An arginine sits on a loop of Prevotella scopos thioredoxin, immediately before the first cysteine of a Cys-X-X-Cys motif. The site around it mixes other positively charged side chains with a stretch of hydrophobic and aromatic ones, and our minibinder met it with two helices. All structures and outcomes here came from computation, and none was measured in an assay.

The target: MSECFSKKHLGNPISDMMEFGNKNADIVITTFISLRCTHCRKVVNDVINLLTQFPKRFLWRVVIDGVYHPAMPEDVFAKINARQLNLLRLYHQDKKQCMKALRGWNIMRNNIKDAYLIAAYRHQLEMLQSKNISHYPHIWVNDYIFPKEYTIKDLLCMQDEIIQLR

The starting binder, our first baseline: SIKEFINWLYKLLIKLLKRLKRLIKDKKNDGDDSDIEDLLDEFYEILEVYVEIAKKSNSSGEKTKKLKKEYIEIYKQVKKRR

A model of the two together, with the target as the first chain:
């Protein structure tokens, strides 16, 4: 059990991550996901179910991978990442609608022209690429990398251990 | 450079194509192709961007023709699954 939480993540947090749940929770789940990843859909649903059942116990942070290259024109960036940008727009307008879109995996492709939002997401992707994540989903629980052999539901059995490792 | 980006984007499209072909091969005909259709739509959208930017940069027409042919062939395969 304790060996499962021996790998600390060493990276700085990504700026302006989407956050859901209780900001004061003792357990922070950070999910790095891709919209091209069918397994990521299951993880998202499992976390949302966990937040619904235990609204005070968890904080959920979400970072969504996108397509970014330093030489990429801004209009091309916005077009290719239209779903991710639209999700971020929803997050800032209405967190409940954003979480509903994530639960349903129903993220519309809208042309976002908000330069601030585009720049913020581009910065997130620059930071994400620096973390050298090789596969998605990639999950942190507090300061630790969540092992692949566990499911999100297993967190319910591990709460005291996670809190003590803080 | 923009040429480095165009080549990187081509490689991305090839990766998506391989993933799409694998998904079609492995998926049972259960009437729910929503994941295949989503990936096909994404491939087409990125292909559209690639075609536009490669044309403006006088980059390889050969690669563009190959990707368009692959898209048409996969589109037909997906249509026939119904």
């Amino acid at each position: 059990m304790s060996e499962c939480f021996s790998k600390k993540h060493l990276g700085n947090p990504i700026s302006d991550m989407m956050e859901f749940g209780n900001k004061n929770a003792d357990i922070v789940i950070t999910t790095f996901i891709s919209l091209r990843c069918t397994h990521c859909r299951k993880v998202v649903n499992d976390v949302i179910n966990l937040l619904t059942q235990f609204p005070k116990r968890f904080l959920w942070r979400v970072v969504i991978d996108g397509v970014y290259h330093p030489a990429m024109p801004e209009d091309v960036f916005a077009k290719i990442n239209a779903r991710q940008l639209n999700l971020l727009r929803l997050y800032h307008q209405d967190k409940k609608q954003c979480m509903k879109a994530l639960r349903g995996w129903n993220i519309m492709r809208n042309n976002i022209k908000d330069a601030y939002l585009i720049a913020a997401y581009r910065h997130q992707l620059e930071m994400l690429q620096s973390k050298n994540i090789s596969h998605y989903p990639h999950i942190w629980v507090n300061d630790y990398i969540f092992p692949k052999e566990y499911t999100i539901k297993d967190l319910l059995c591990m709460q005291d251990e996670i809190i003590q490792l803080r | 450079s923009i040429k480095e980006f165009i080549n990187w984007l081509y490689k991305l499209l090839i990766k998506l194509l391989k993933r799409l072909k694998r998904l079609i091969k492995d998926k049972k005909n259960d009437g729910d192709d929503s994941d295949i259709e989503d990936l096909l739509d994404e491939f087409y959208e990125i292909l559209e961007v690639y075609v536009e930017i490669a044309k403006k940069s006088n980059s390889s027409g050969e690669k563009t023709k190959k990707l368009k042919k692959e898209y048409i062939e996969i589109y037909k395969q997906v249509k026939k699954r119904r």

For F5→V, in the binder's first helix, predicted binding was much higher. The phenylalanine had spread across the target's H69, A71, M72, P73 and V76, while valine touched only A71 and M72. On the binder's second helix, E45 gained a salt bridge to the target's R83, and E48 gained one to R109. Removing the ring may have let the whole binder settle better. This variant became the baseline.

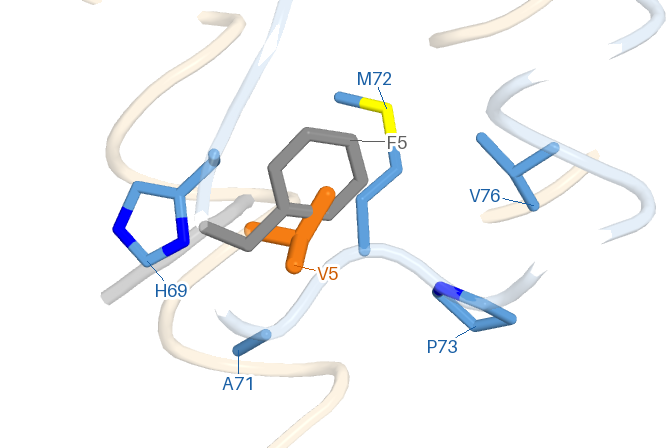
F5→V beside the target's H69, A71, M72, P73 and V76, with the old side chain gray, the new one orange and target residues blue. Dashes in these pictures mark polar contacts in a single prediction; the description keeps to bonds found in a majority of the models.

The binder with I46→M, in the second helix, roughly matched the baseline in the prediction. The longer, more flexible methionine kept isoleucine's contact with the target's I80 and also reached V67. That extra packing brought no clear benefit, so I46 stayed.

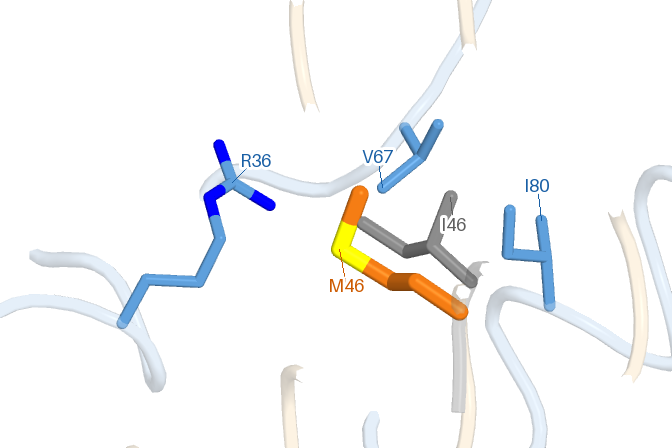
I46→M with the target's R36, V67 and I80.

Modelled binding after V49→S, one turn along, was much weaker. Valine had rested against the target's K79 and I80. The small, polar serine kept only I80, and the binder's E45–R83 and E48–R109 salt bridges to the target disappeared. In this background, valine may have helped hold those acids in place.

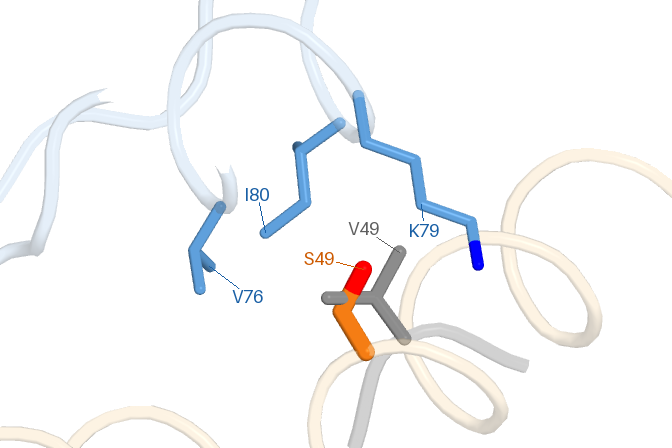
V49→S with the target's V76, K79 and I80.

The sequence containing E42→Y was predicted to bind about as tightly as the baseline. Glutamate had lain against the target's R36, the arginine beside the cysteine motif. Tyrosine did too, hydrogen bonding to it and reaching V67 as well. The ring fitted without a clear advantage, and we kept E42.

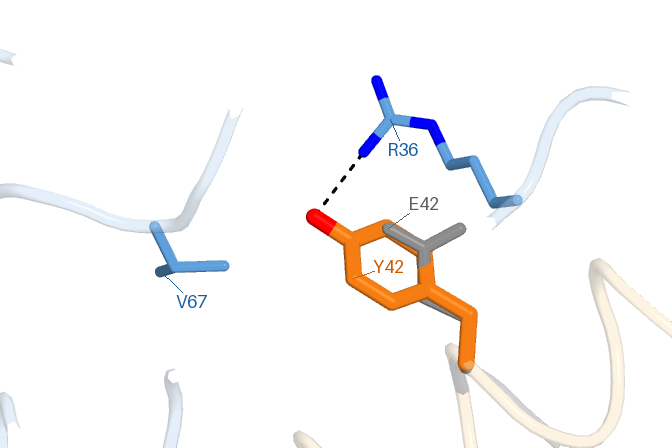
E42→Y with the target's R36 and V67.

Variant E52→R came out as lowering the predicted affinity. Glutamate at this second-helix position had formed a salt bridge with the target's K79, which the like-charged arginine hardly reached. The bridges from the binder's E45 to R83 and E48 to R109 were lost too.

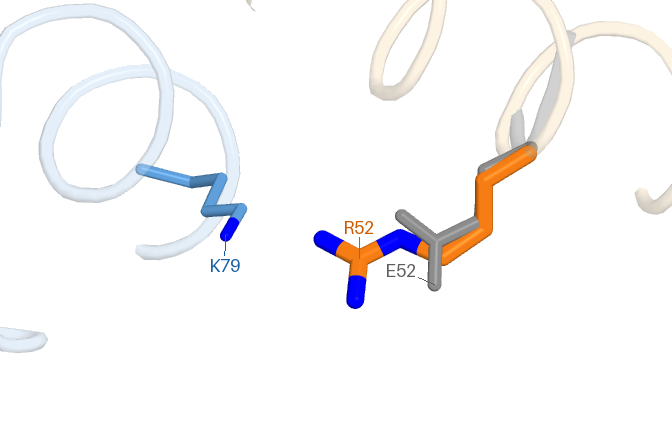
E52→R with the target's K79.

With E52→G, the baseline remained the better predicted binder. Glycine had no lasting contact with the target. Since both reversing and removing the charge hurt, the bridge to K79 probably mattered, though glycine can also loosen a helix.

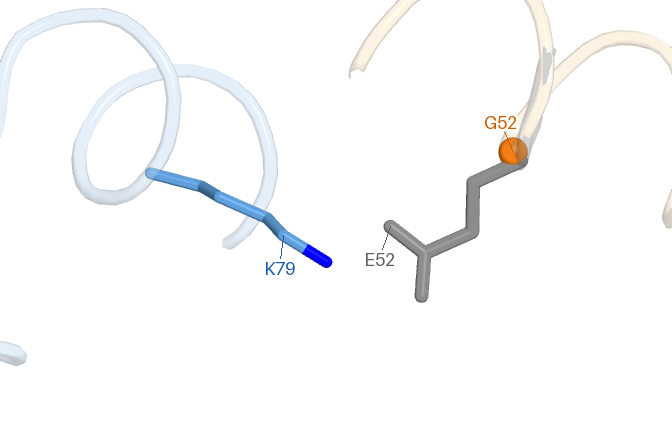
E52→G with the target's K79.

For W8→F + E45→N, computed binding was higher. In the first helix, phenylalanine covered the same target residues as tryptophan: V67, Y68 and H69. In the second, asparagine gave up glutamate's salt bridges to the target's R36, R83 and R109, and hydrogen bonded to R109 and the backbone of I80 instead. The binder's D41 and E42 picked up bridges to R109, and E42 to R83 as well, while E48 lost its own. Neither change was tried alone, so the credit was shared, and both entered the baseline.

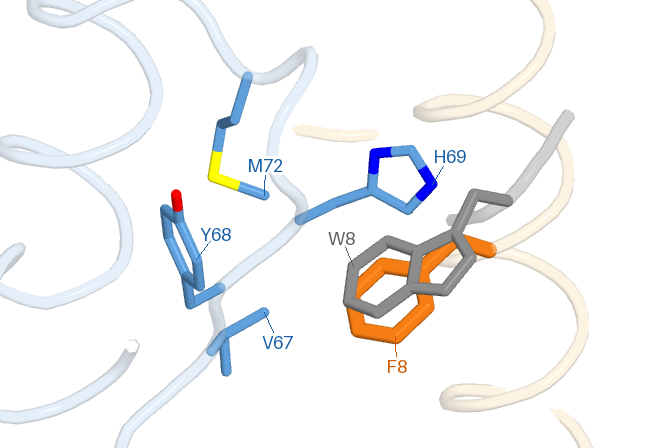
W8→F with the target's V67, Y68, H69 and M72.

The binder with D35→L + D41→E, both early in the second helix, was predicted to underperform the baseline. Leucine lay against the target's T38, as aspartate had. The longer glutamate lost D41's salt bridge and backbone hydrogen bond with the target's R109, and the binder's E42–R109 bridge and N45–I80 hydrogen bond also went. We could not tell which change was responsible.

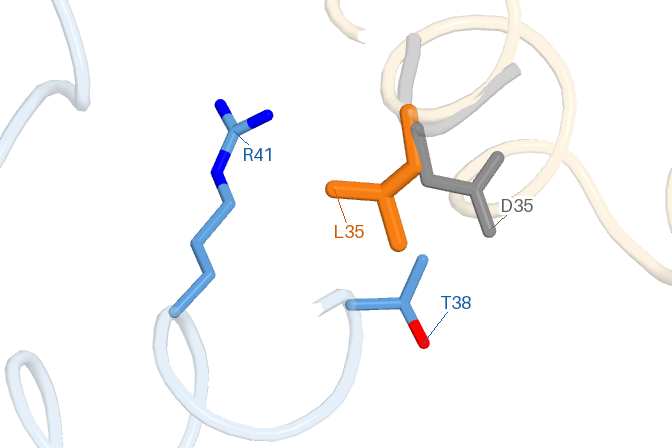
D35→L with the target's T38 and R41.

Predicted binding after V49→S, now on the baseline carrying F8 and N45, was about the same. Serine again kept the target's I80 and let go of K79, while the binder's I46 reached V67 and I53 reached V76. Perhaps the interface no longer relied on the salt bridges this change had disrupted earlier. A change's cost can depend on its background. V49 stayed.

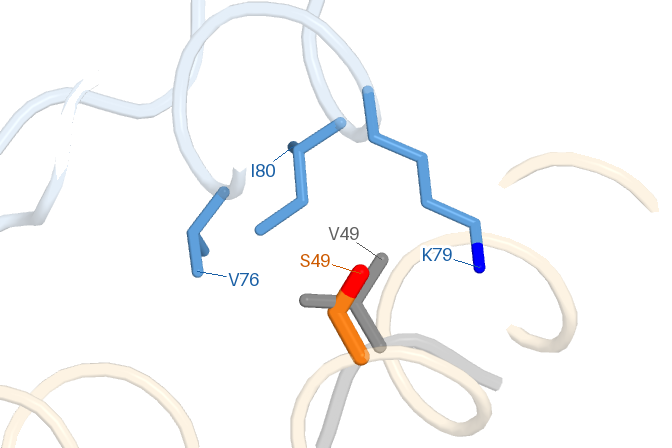
V49→S with the target's V76, K79 and I80.

The sequence containing L16→F, in the first helix, was modelled as binding more tightly. Both side chains lay against the target's R36, but an aromatic face can suit arginine's flat, charged tip better than leucine does. The binder's L12 also closed onto R36, and S34 hydrogen bonded to the target's R41. These gains apparently outweighed the binder's R19 nearing the like-charged R36, and E42 losing touch with R36 and R109. F16 joined the baseline.

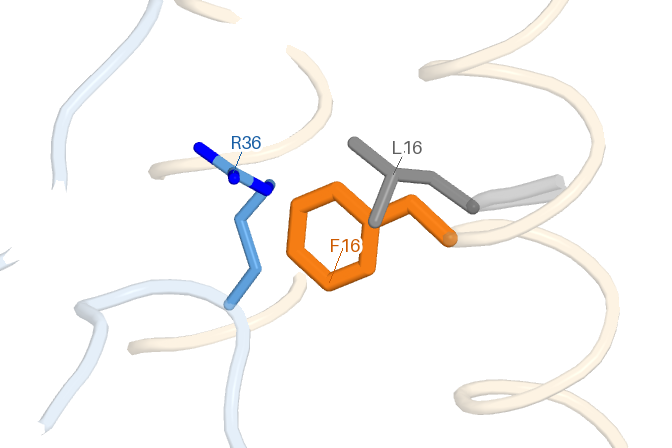
L16→F with the target's R36.

Variant D41→G preserved the predicted affinity, more or less. Glycine lost aspartate's salt bridge and backbone hydrogen bond with the target's R109, but the binder's E48 formed a bridge to that arginine, possibly compensating. We kept D41.

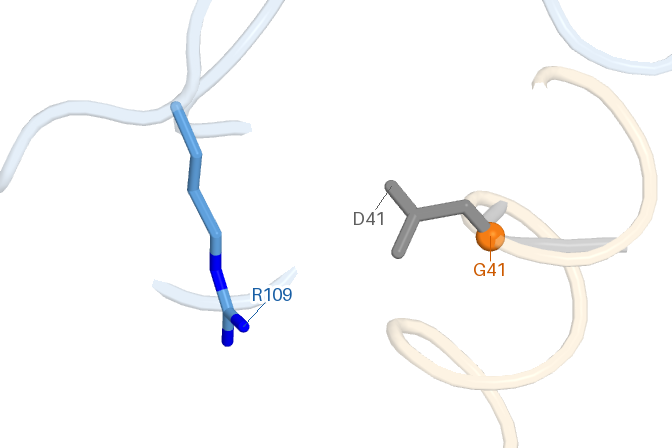
D41→G with the target's R109.

With D35→F, the baseline came out ahead in predicted binding. Aspartate had only grazed the target's R41, whereas phenylalanine pressed against R36, C37 and T38. Meanwhile the binder's L12 came off R36 and L23 came off T38. The ring seemed to gain its contacts at the first helix's expense.

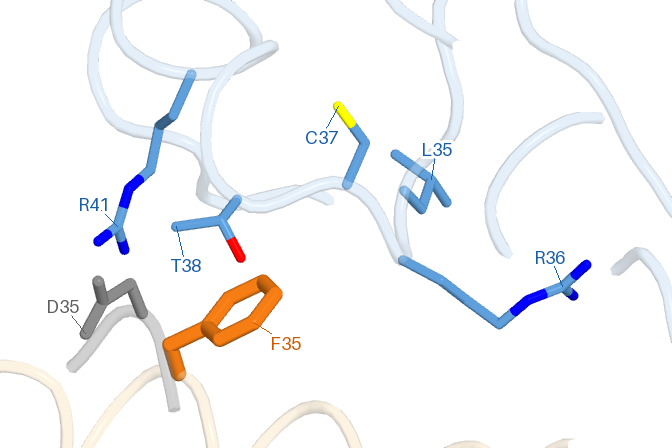
D35→F with the target's L35, R36, C37, T38 and R41.

For R19→H, in the first helix, predicted binding held roughly steady. Histidine removed a positive charge from beside the target's R36, but only brushed R36 and T38. Relieving the apparent repulsion brought no clear gain, and R19 stayed.

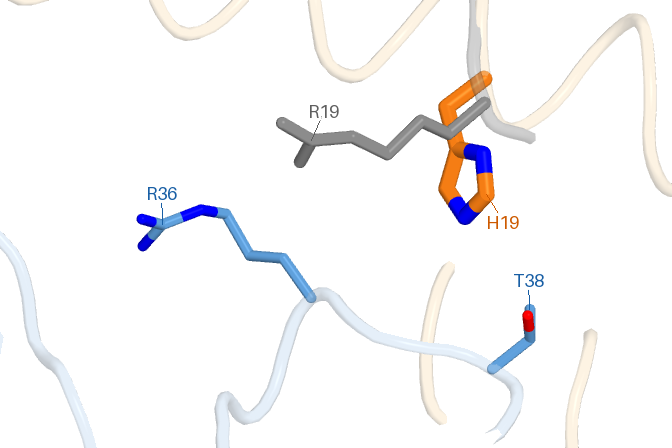
R19→H with the target's R36 and T38.

The binder with D41→G + E42→D fell far below the baseline in modelled binding. Glycine again gave up the bonds to the target's R109. The shorter acid at 42 kept the bridge to R83 and added bridges to R36 and R109, but left L35, and the binder's L12 and L23 slipped off R36 and T38. D41→G alone had been tolerated, which implicated E42→D, by itself or in combination. Extra salt bridges were no guarantee of a better interface.

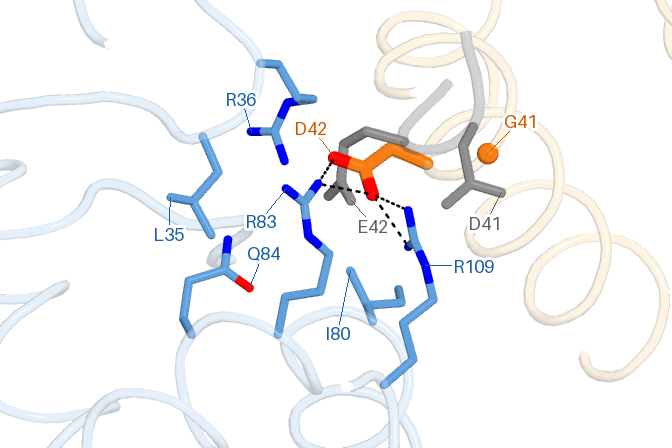
D41→G + E42→D with the target's L35, R36, I80, R83, Q84 and R109.

Computed binding after S1→V + S34→W was much weaker. At the binder's N-terminus, valine grazed the target's A71 just as serine had. In the second helix, tryptophan traded serine's hydrogen bond to the target's R41 for packing against R36, and the binder's L12 lost R36 while V5 lost H69. Crowding by tryptophan was a plausible cause, but the changes were not separated.

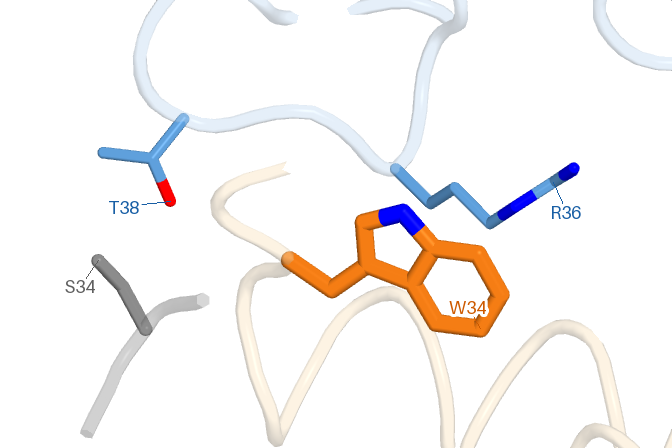
S34→W with the target's R36 and T38, the old binder laid onto the new pose.

The sequence containing E4→A was expected to bind with little change in tightness. Glutamate had leaned on the target's H69 from the first helix, and alanine scarcely reached it. That contact seemed dispensable, though E4 was retained.

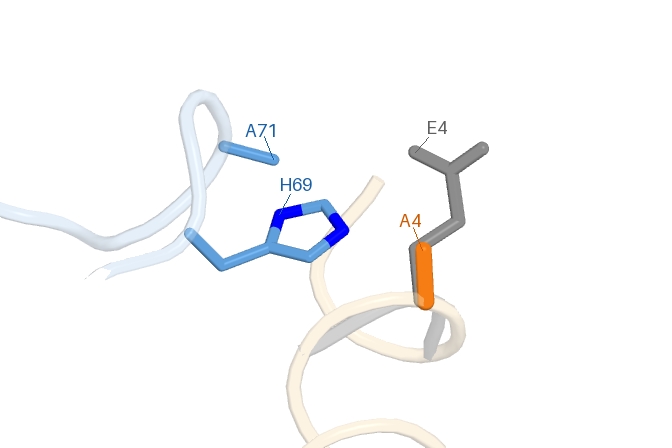
E4→A with the target's H69 and A71.

Variant I46→M + S57→L left the predicted affinity about where it was. Methionine kept isoleucine's contacts with the target's R36 and I80 but not V67. Position 57, further along the second helix, had no persistent target contact as serine or leucine. Neither change was kept.

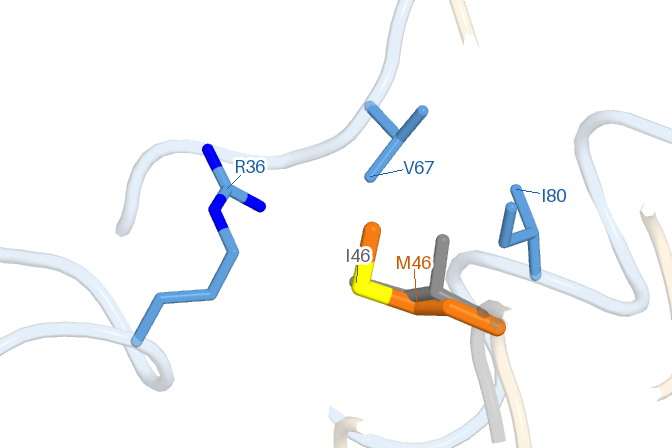
I46→M with the target's R36, V67 and I80.

The best design carried F5→V + W8→F + L16→F + E45→N. It was predicted to bind far better than the start, with a confidently modelled interface.

Its sequence: SIKEVINFLYKLLIKFLKRLKRLIKDKKNDGDDSDIEDLLDEFYNILEVYVEIAKKSNSSGEKTKKLKKEYIEIYKQVKKRR

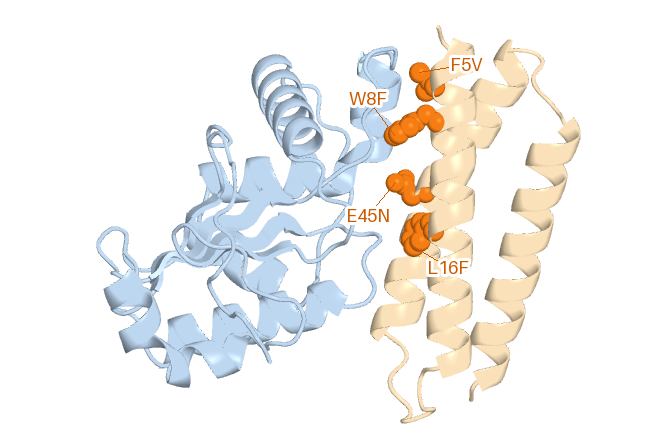
The final complex, with the target pale blue, the binder pale orange and the side chains that differ from the start as orange spheres.

Against this target, the predictions favored a first helix with a compact valine at 5 against the target's H69, A71 and M72, an aromatic at 8 against Y68 and H69, and L12 and F16 together on R36. On the second helix, they favored hydrophobic side chains at 46 and 49 over the target's I80, although the need at 49 depended on the background. The target's basic residues were well served by glutamate at 52 for K79, glutamate at 42 for R83 (tyrosine was tolerated on an earlier baseline), and asparagine at 45, introduced alongside F8, for R109 and the I80 backbone.

The predictions disfavored phenylalanine at 5, losing the acid at 52, and shortening E42 in the absence of D41. Variants with bulky hydrophobic residues at 34 or 35 also fared worse. Several of the setbacks added contacts with the target's R36 while pulling the binder's L12 away from it, so a new contact is best judged alongside whatever it displaces.